Client: The target is the TrbM protein from Paracoccaceae: MKYLYLATAVLALSPAAADAGAIESACQRAGKPVSRALCSCIQSVADRTLSRSDQKLAAKLLRDPDKADEIRASRRNSHKAFWERYRAFGSRAEQTCS

My starting minibinder is: NKEERMEFVALSAEQAFEDIGNGATMEEVEELFVKLFKEEFPDVTEKELEKYLDKFKKRVQIKLLLFG

A model of the two together, with the target as the first chain:
Amino acid sequence: MKYLYLATAVLALSPAAADAGAIESACQRAGKPVSRALCSCIQSVADRTLSRSDQKLAAKLLRDPDKADEIRASRRNSHKAFWERYRAFGSRAEQTCS
Amino acid sequence: NKEERMEFVALSAEQAFEDIGNGATMEEVEELFVKLFKEEFPDVTEKELEKYLDKFKKRVQIKLLLFG
């Protein structure tokens, strides 16, 4: 009976809860010698500083450098506003995860 | 104090090496960091050097990942 409760609690906390976020997944694919701990830390910062939609766009930029260049150089106010939030996120990640 | 100066120098080195993609490899940048840090702090311990080198590498990796 105690053993069944422990097994249930482990399953509730197991791999489904540990699934990589969009930024963490993109981070792990960005370069060959990439620390998983660093990617996890960066995702944690994103969870505190970026909306879910901003995180999805950020992950896309990590996978697509041409899109990142397009957003960075864009004159659209929505892209400028996103880039400011993204830069603030990056600064926080450097501060927190280094 | 000495630790505050080491932190300041490490942050300044990060700013100076923002152009990592301009023909320098990560290994070359690391070697230069170690050389310059030891020149500034000749009595730095290996443990202190590893600490600040590790911080420097992580900050560069984050910059390259997010802004490279």

Where do they meet?

Consultant: All structures and outcomes here are computed, with each effect judged by comparing predicted interfaces, and none is measured. The site is mostly helical, and the binder meets it with helix 3. Binder I62 rests against target L38, A93 and E94, and binder L65 against target C27 and L62. Binder L66 lies against target Y86 and F89, and binder F67 against target W83, Y86, R87 and G90. Binder K63 forms a salt bridge with target E94, while binder K58 and R59 reach target S98.

Client: Each step swaps binder residues in the baseline, the best design so far. How would you classify L65S with F67W: enhancing, neutral or detrimental?

Consultant: Strongly detrimental, by prediction, and the binder cannot be placed reliably. Serine is small and polar beside target C27 and L62, and tryptophan may crowd the surface around target Y86. Either could be responsible.

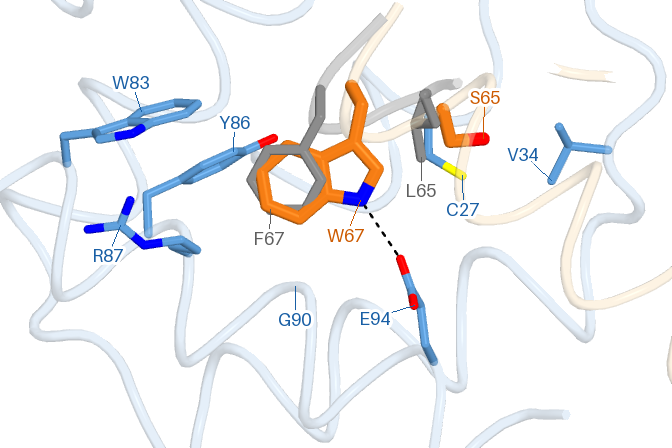
L65S and F67W near target C27, W83 and Y86, with old side chains gray, new ones orange and target residues blue. Each close-up shows one of several predicted models, with close polar atoms joined by dashes; the discussion ignores those that don't recur across predictions.

Client: E18K with V34P: keep or toss?

Consultant: Either; predicted binding is about the same, so the baseline stays. These positions, in helices 1 and 2, have no consistent contact with the target before or after, which probably explains the tolerance. Binder Q61 settles against target L38 without evident benefit.

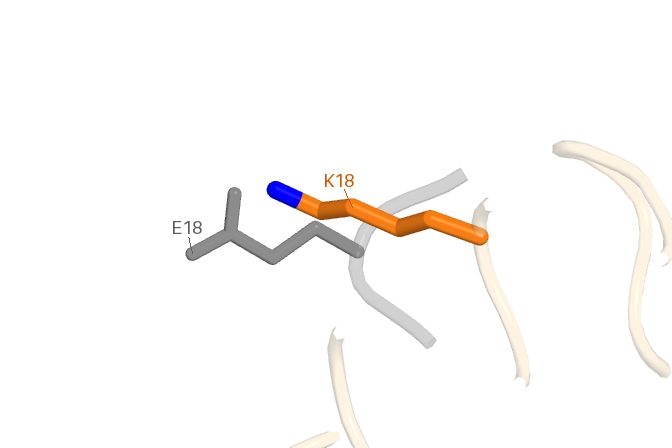
E18K, with no target residue near enough to draw.

Client: Is binding preserved, improved or reduced following K58H, Q61M and L65M?

Consultant: Greatly reduced in the prediction, with no dependable pose. Binder K58 lay against target S98, and Q61 only grazed target P33 and L38. Methionine keeps position 65 hydrophobic, so perhaps leucine's branched shape matters, but the other swaps cloud that inference.

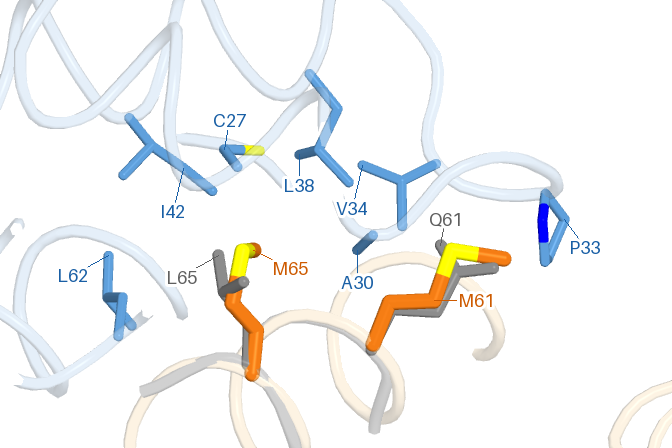
Q61M and L65M near target C27, P33, L38 and L62.

Client: Does the variant with E14L, L65T and F67Q bind less or more avidly than the baseline?

Consultant: Less avidly, as modelled. Binder T65 still meets target C27 but misses target L62. Q67 loses phenylalanine's contacts, and L66 slips off target Y86. E14L removes a negative charge near target E94, and binder I62 gains target C97, but the lost hydrophobic contact seems to outweigh both.

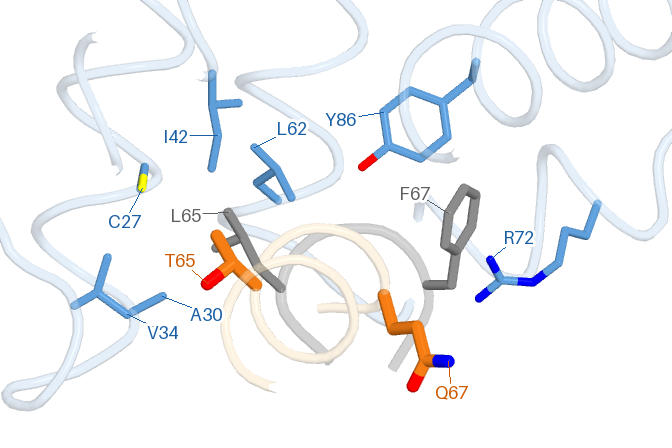
L65T and F67Q near target C27, L62 and Y86.

Client: Tag L65N with L66Y: better, worse or tie?

Consultant: Far worse, as predicted, and the placement is uncertain. Both leucines faced largely nonpolar surface, including target L62 and F89. An amide or hydroxyl buried there would probably give up water without finding a hydrogen-bond partner.

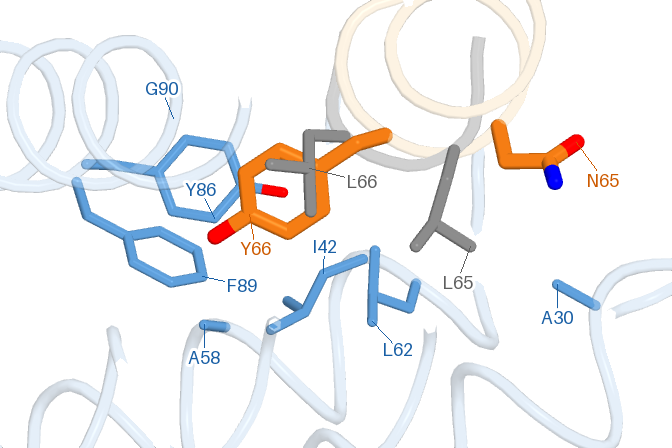
L65N and L66Y, overlaid on the earlier pose, near target L62, Y86 and F89.

Client: How do you classify R59T with I62R?

Consultant: The prediction is severely detrimental, with no trustworthy arrangement. Binder R59 hydrogen-bonded to target S98, which the shorter threonine may not reach. Arginine at 62 could in principle pair with target E94, but it brings charge to where isoleucine met the nonpolar target L38 and A93.

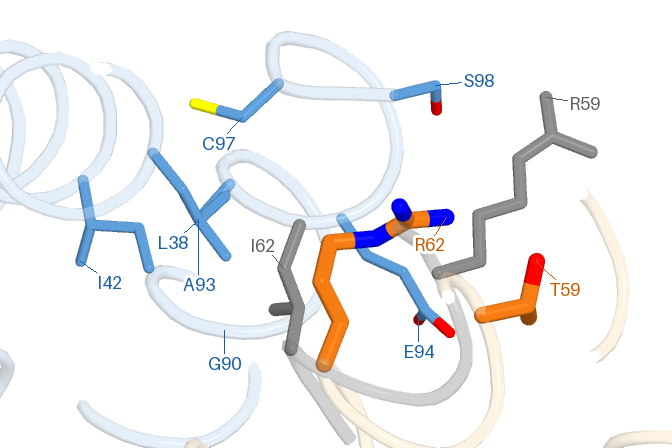
R59T and I62R near target L38, A93, E94 and S98.

Client: Keep or toss E30M with F37M?

Consultant: Either, as expected binding hardly moves, and the baseline stands. Both sit in helix 2, where neither the old nor the new side chains engage the target consistently.

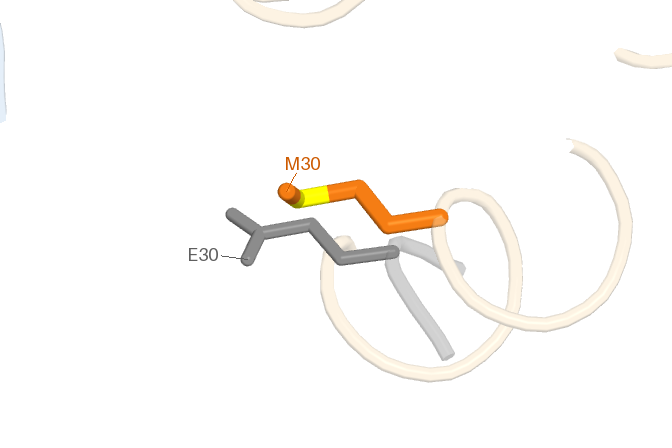
E30M, with no target residue within drawing range.

Client: With E14K, R59D and L66V, is binding preserved, improved or reduced?

Consultant: Sharply reduced, by prediction, and no reliable complex emerges. Lysine at 14 should suit target E94, but aspartate at 59 brings negative charge to the same region and replaces the arginine bonded to target S98. Valine is shorter than leucine and less suited to helices, so it may fall short of target Y86 and F89.

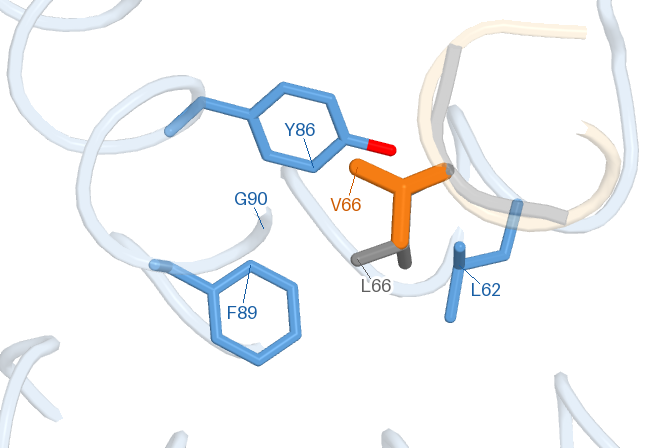
L66V near target L62, Y86, F89 and G90.

Client: Less or more avid with K58N and L66N?

Consultant: Less avid in the model. Binder N58 keeps target S98 and hydrogen-bonds to the backbone of target C97, while binder Q61 gains contacts around target V34 and L38. But N66 only brushes target Y86, binder L65 leaves target L62, and the K63 salt bridge disappears. The new contacts apparently cannot make up for those losses.

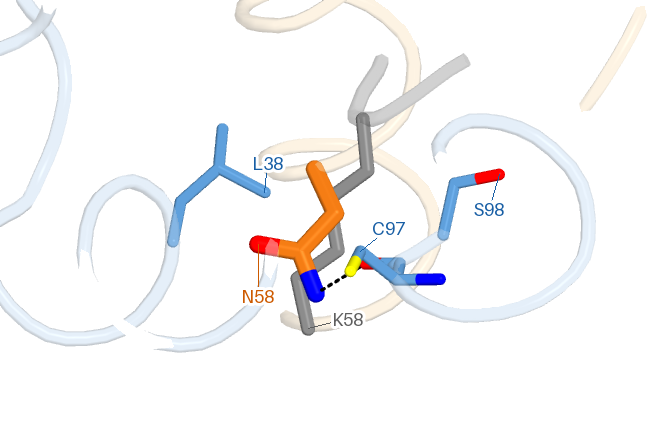
K58N near target L38, C97 and S98.

Client: Better, worse or tie for Q61F with F67M?

Consultant: Worse, as computed. Binder F61 gains hydrophobic contact with target C27, P33 and L38, but M67 retains only target G90 from the surface phenylalanine covered. The binder shifts, and its I62 loses target A93. A flexible methionine may be a poor substitute for a flat ring beside target W83 and Y86.

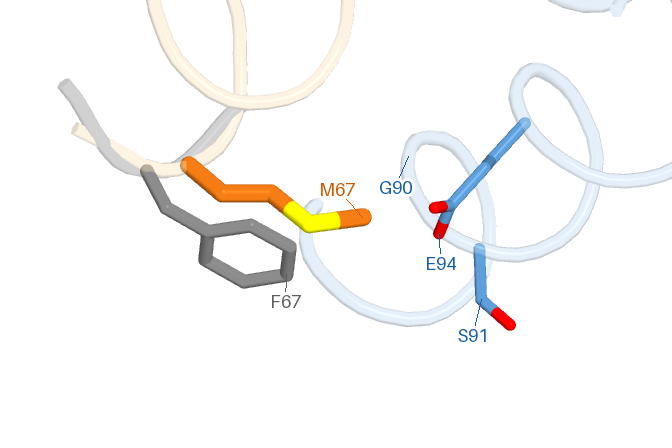
F67M near target G90, S91 and E94, with the old binder overlaid on the new pose.

Client: Is I62L with F67I enhancing, neutral or detrimental?

Consultant: Heavily detrimental in the prediction, leaving the pose unresolved. Both positions stay hydrophobic, so shape is the likely issue. Leucine branches differently against target L38 and A93, and isoleucine lacks the ring that met target W83 and Y86.

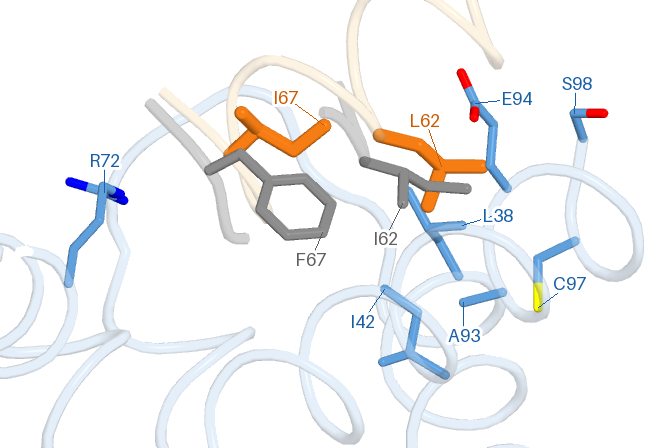
I62L and F67I near target L38, A93 and E94.

Client: R5F, L66F and G68N: keep or toss?

Consultant: Keep; predicted binding improves greatly, and this becomes the baseline. Binder F66 retains leucine's contacts with target Y86 and F89, including the backbone hydrogen bond to Y86, and also reaches target I42, L62, G90 and A93. The ring appears to fill a hydrophobic pocket that leucine left partly empty.

Binder N68, in the end loop, skims target K32 and P65, while position 5 stays out of contact. Binder R59 gains a salt bridge to target E94, binder E14 no longer sits close to that like charge, and binder F67 gives up target G90. L66F is the likeliest contributor, though it is not tested alone.

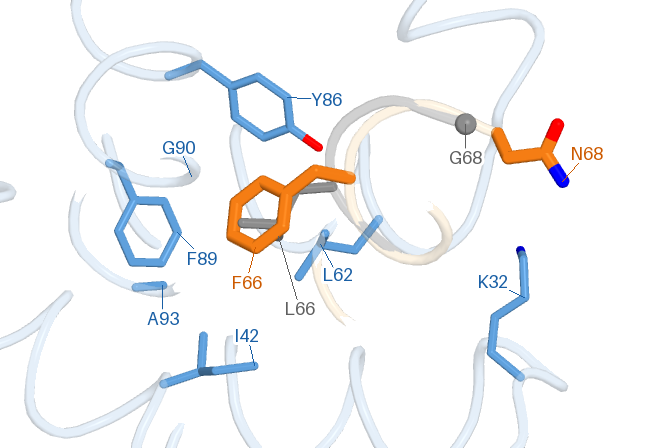
L66F and G68N near target K32, I42, L62, Y86 and F89.

Client: Do L64S, F66H and F67L preserve, improve or reduce binding?

Consultant: They reduce predicted binding drastically, and the binder finds no convincing position. Binder L64 had only slight contact with target K32, so suspicion falls on the others. Histidine puts a smaller, polar ring in the pocket, and leucine removes the aromatic face beside target W83 and Y86.

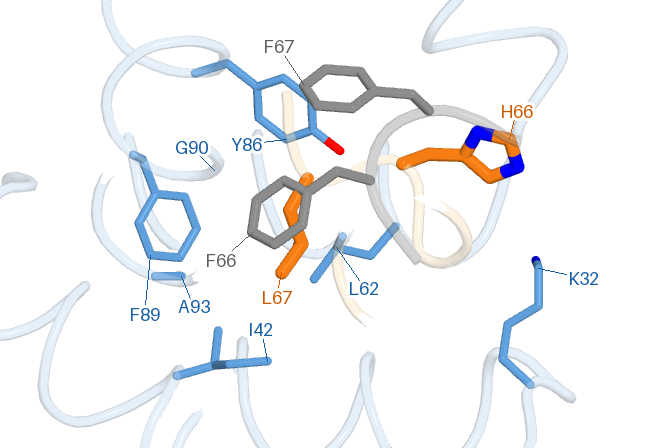
F66H and F67L, overlaid on the earlier pose, near target I42, L62, Y86 and F89.

Client: Does the variant with L36V and L64E bind less or more avidly?

Consultant: More avidly, by prediction, so both swaps enter the baseline. Position 36, in helix 2, stays off the interface. Binder E64 makes a backbone hydrogen bond with target K32, which leucine only grazed, and binder N68 gains one too. Glutamate plausibly suits this positively charged edge, although no salt bridge appears and a contribution from L36V cannot be excluded.

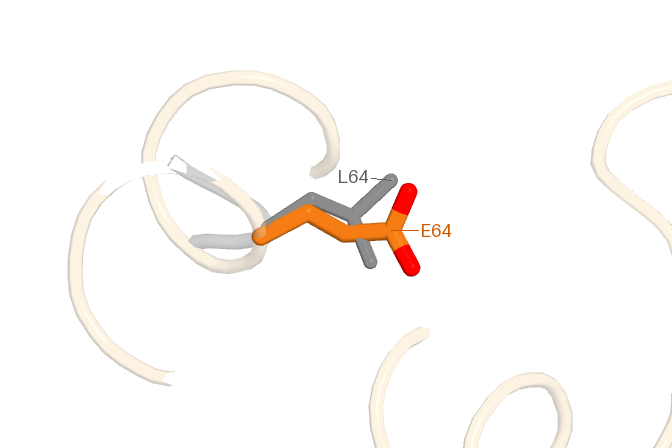
L64E, with no target residue close enough to show.

Client: Which tag goes on L65G with F66M: better, worse or tie?

Consultant: Much worse, as modelled, with no credible pose. Glycine removes the side chain that met target C27 and L62, and tends to loosen helices. Methionine is hydrophobic, but probably fills the pocket by target I42 and F89 less well than phenylalanine.

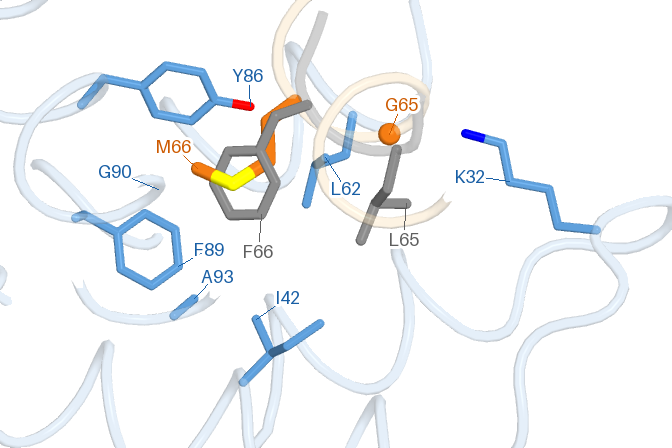
L65G and F66M near target I42, L62, Y86 and F89.

Client: How would you classify I62K, L65N and F66Y?

Consultant: Strongly detrimental, by prediction, and the binder's position is again in doubt. Each swap brings a charged or polar group to a hydrophobic contact: lysine by target L38, asparagine by target L62, and a hydroxyl into the pocket. Their separate costs are unknown.

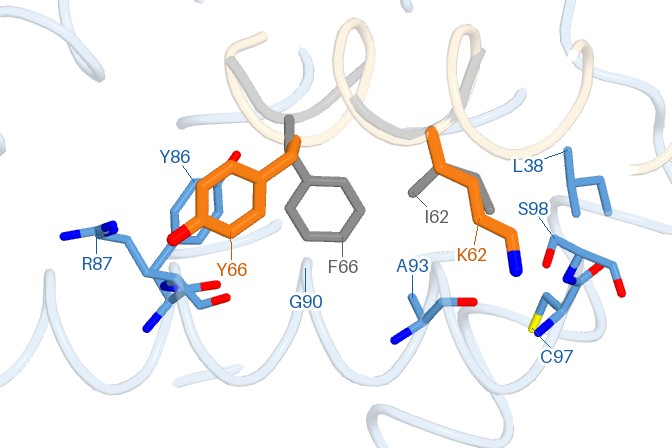
I62K and F66Y, overlaid on the earlier pose, near target L38, Y86 and A93.

Client: Keep or toss K55P, K58Y and K63S?

Consultant: Toss; predicted binding falls steeply. Binder P55 and Y58 both touch target S98, and Y58 adds target L38. However, S63 offers target E94 a hydrogen bond in place of a salt bridge, and binder R59 trades its own bridge for contact with target S98. The backbone hydrogen bonds from binder E64 and F66 also vanish. Lost charge pairing and proline distorting helix 3 are both plausible causes.

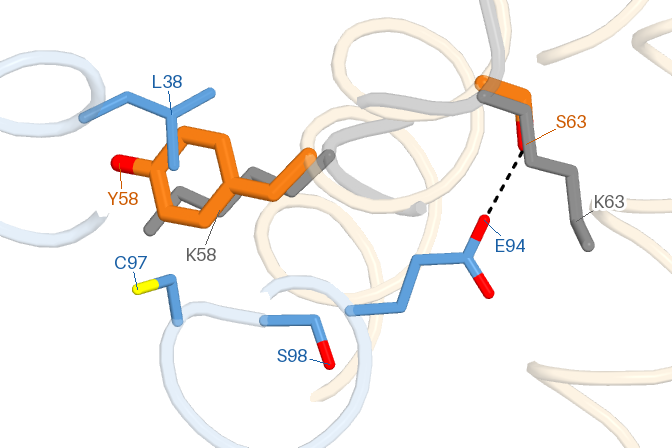
K58Y and K63S near target L38, E94 and S98.

Client: Which design is best overall?

Consultant: The one carrying R5F, L36V, L64E, L66F and G68N. Its interface is confidently modelled, and it is predicted to bind far better than the start: NKEEFMEFVALSAEQAFEDIGNGATMEEVEELFVKVFKEEFPDVTEKELEKYLDKFKKRVQIKELFFN

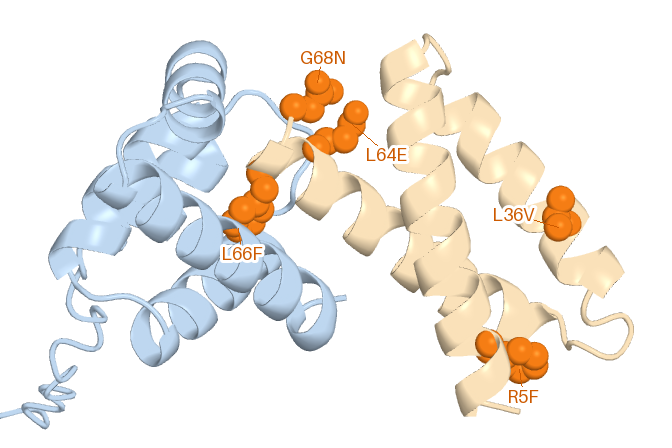
The whole final complex, with the target pale blue, the binder pale orange and side chains that differ from the start as orange spheres.

Client: So what does this target want from a binder?

Consultant: The predictions favor a closely fitted hydrophobic face on helix 3. That means isoleucine at binder position 62 against target L38 and A93, leucine at 65 against target C27 and L62, phenylalanine at 66 in the pocket lined by target I42, L62, Y86 and F89, and phenylalanine at 67 against target W83, Y86 and R87.

Around that face, they favor positive side chains at binder positions 59 and 63 to pair with target E94, and E64 and N68 for backbone hydrogen bonds with target K32. The swaps tried at 18, 30, 34 and 37 make little predicted difference.

They argue against small, polar or charged residues on the hydrophobic face, against trading its contacts for new ones at the rim, and probably against proline in helix 3. Even similar hydrophobic replacements deserve caution. Since the swaps always come in groups, each single-position preference remains an inference.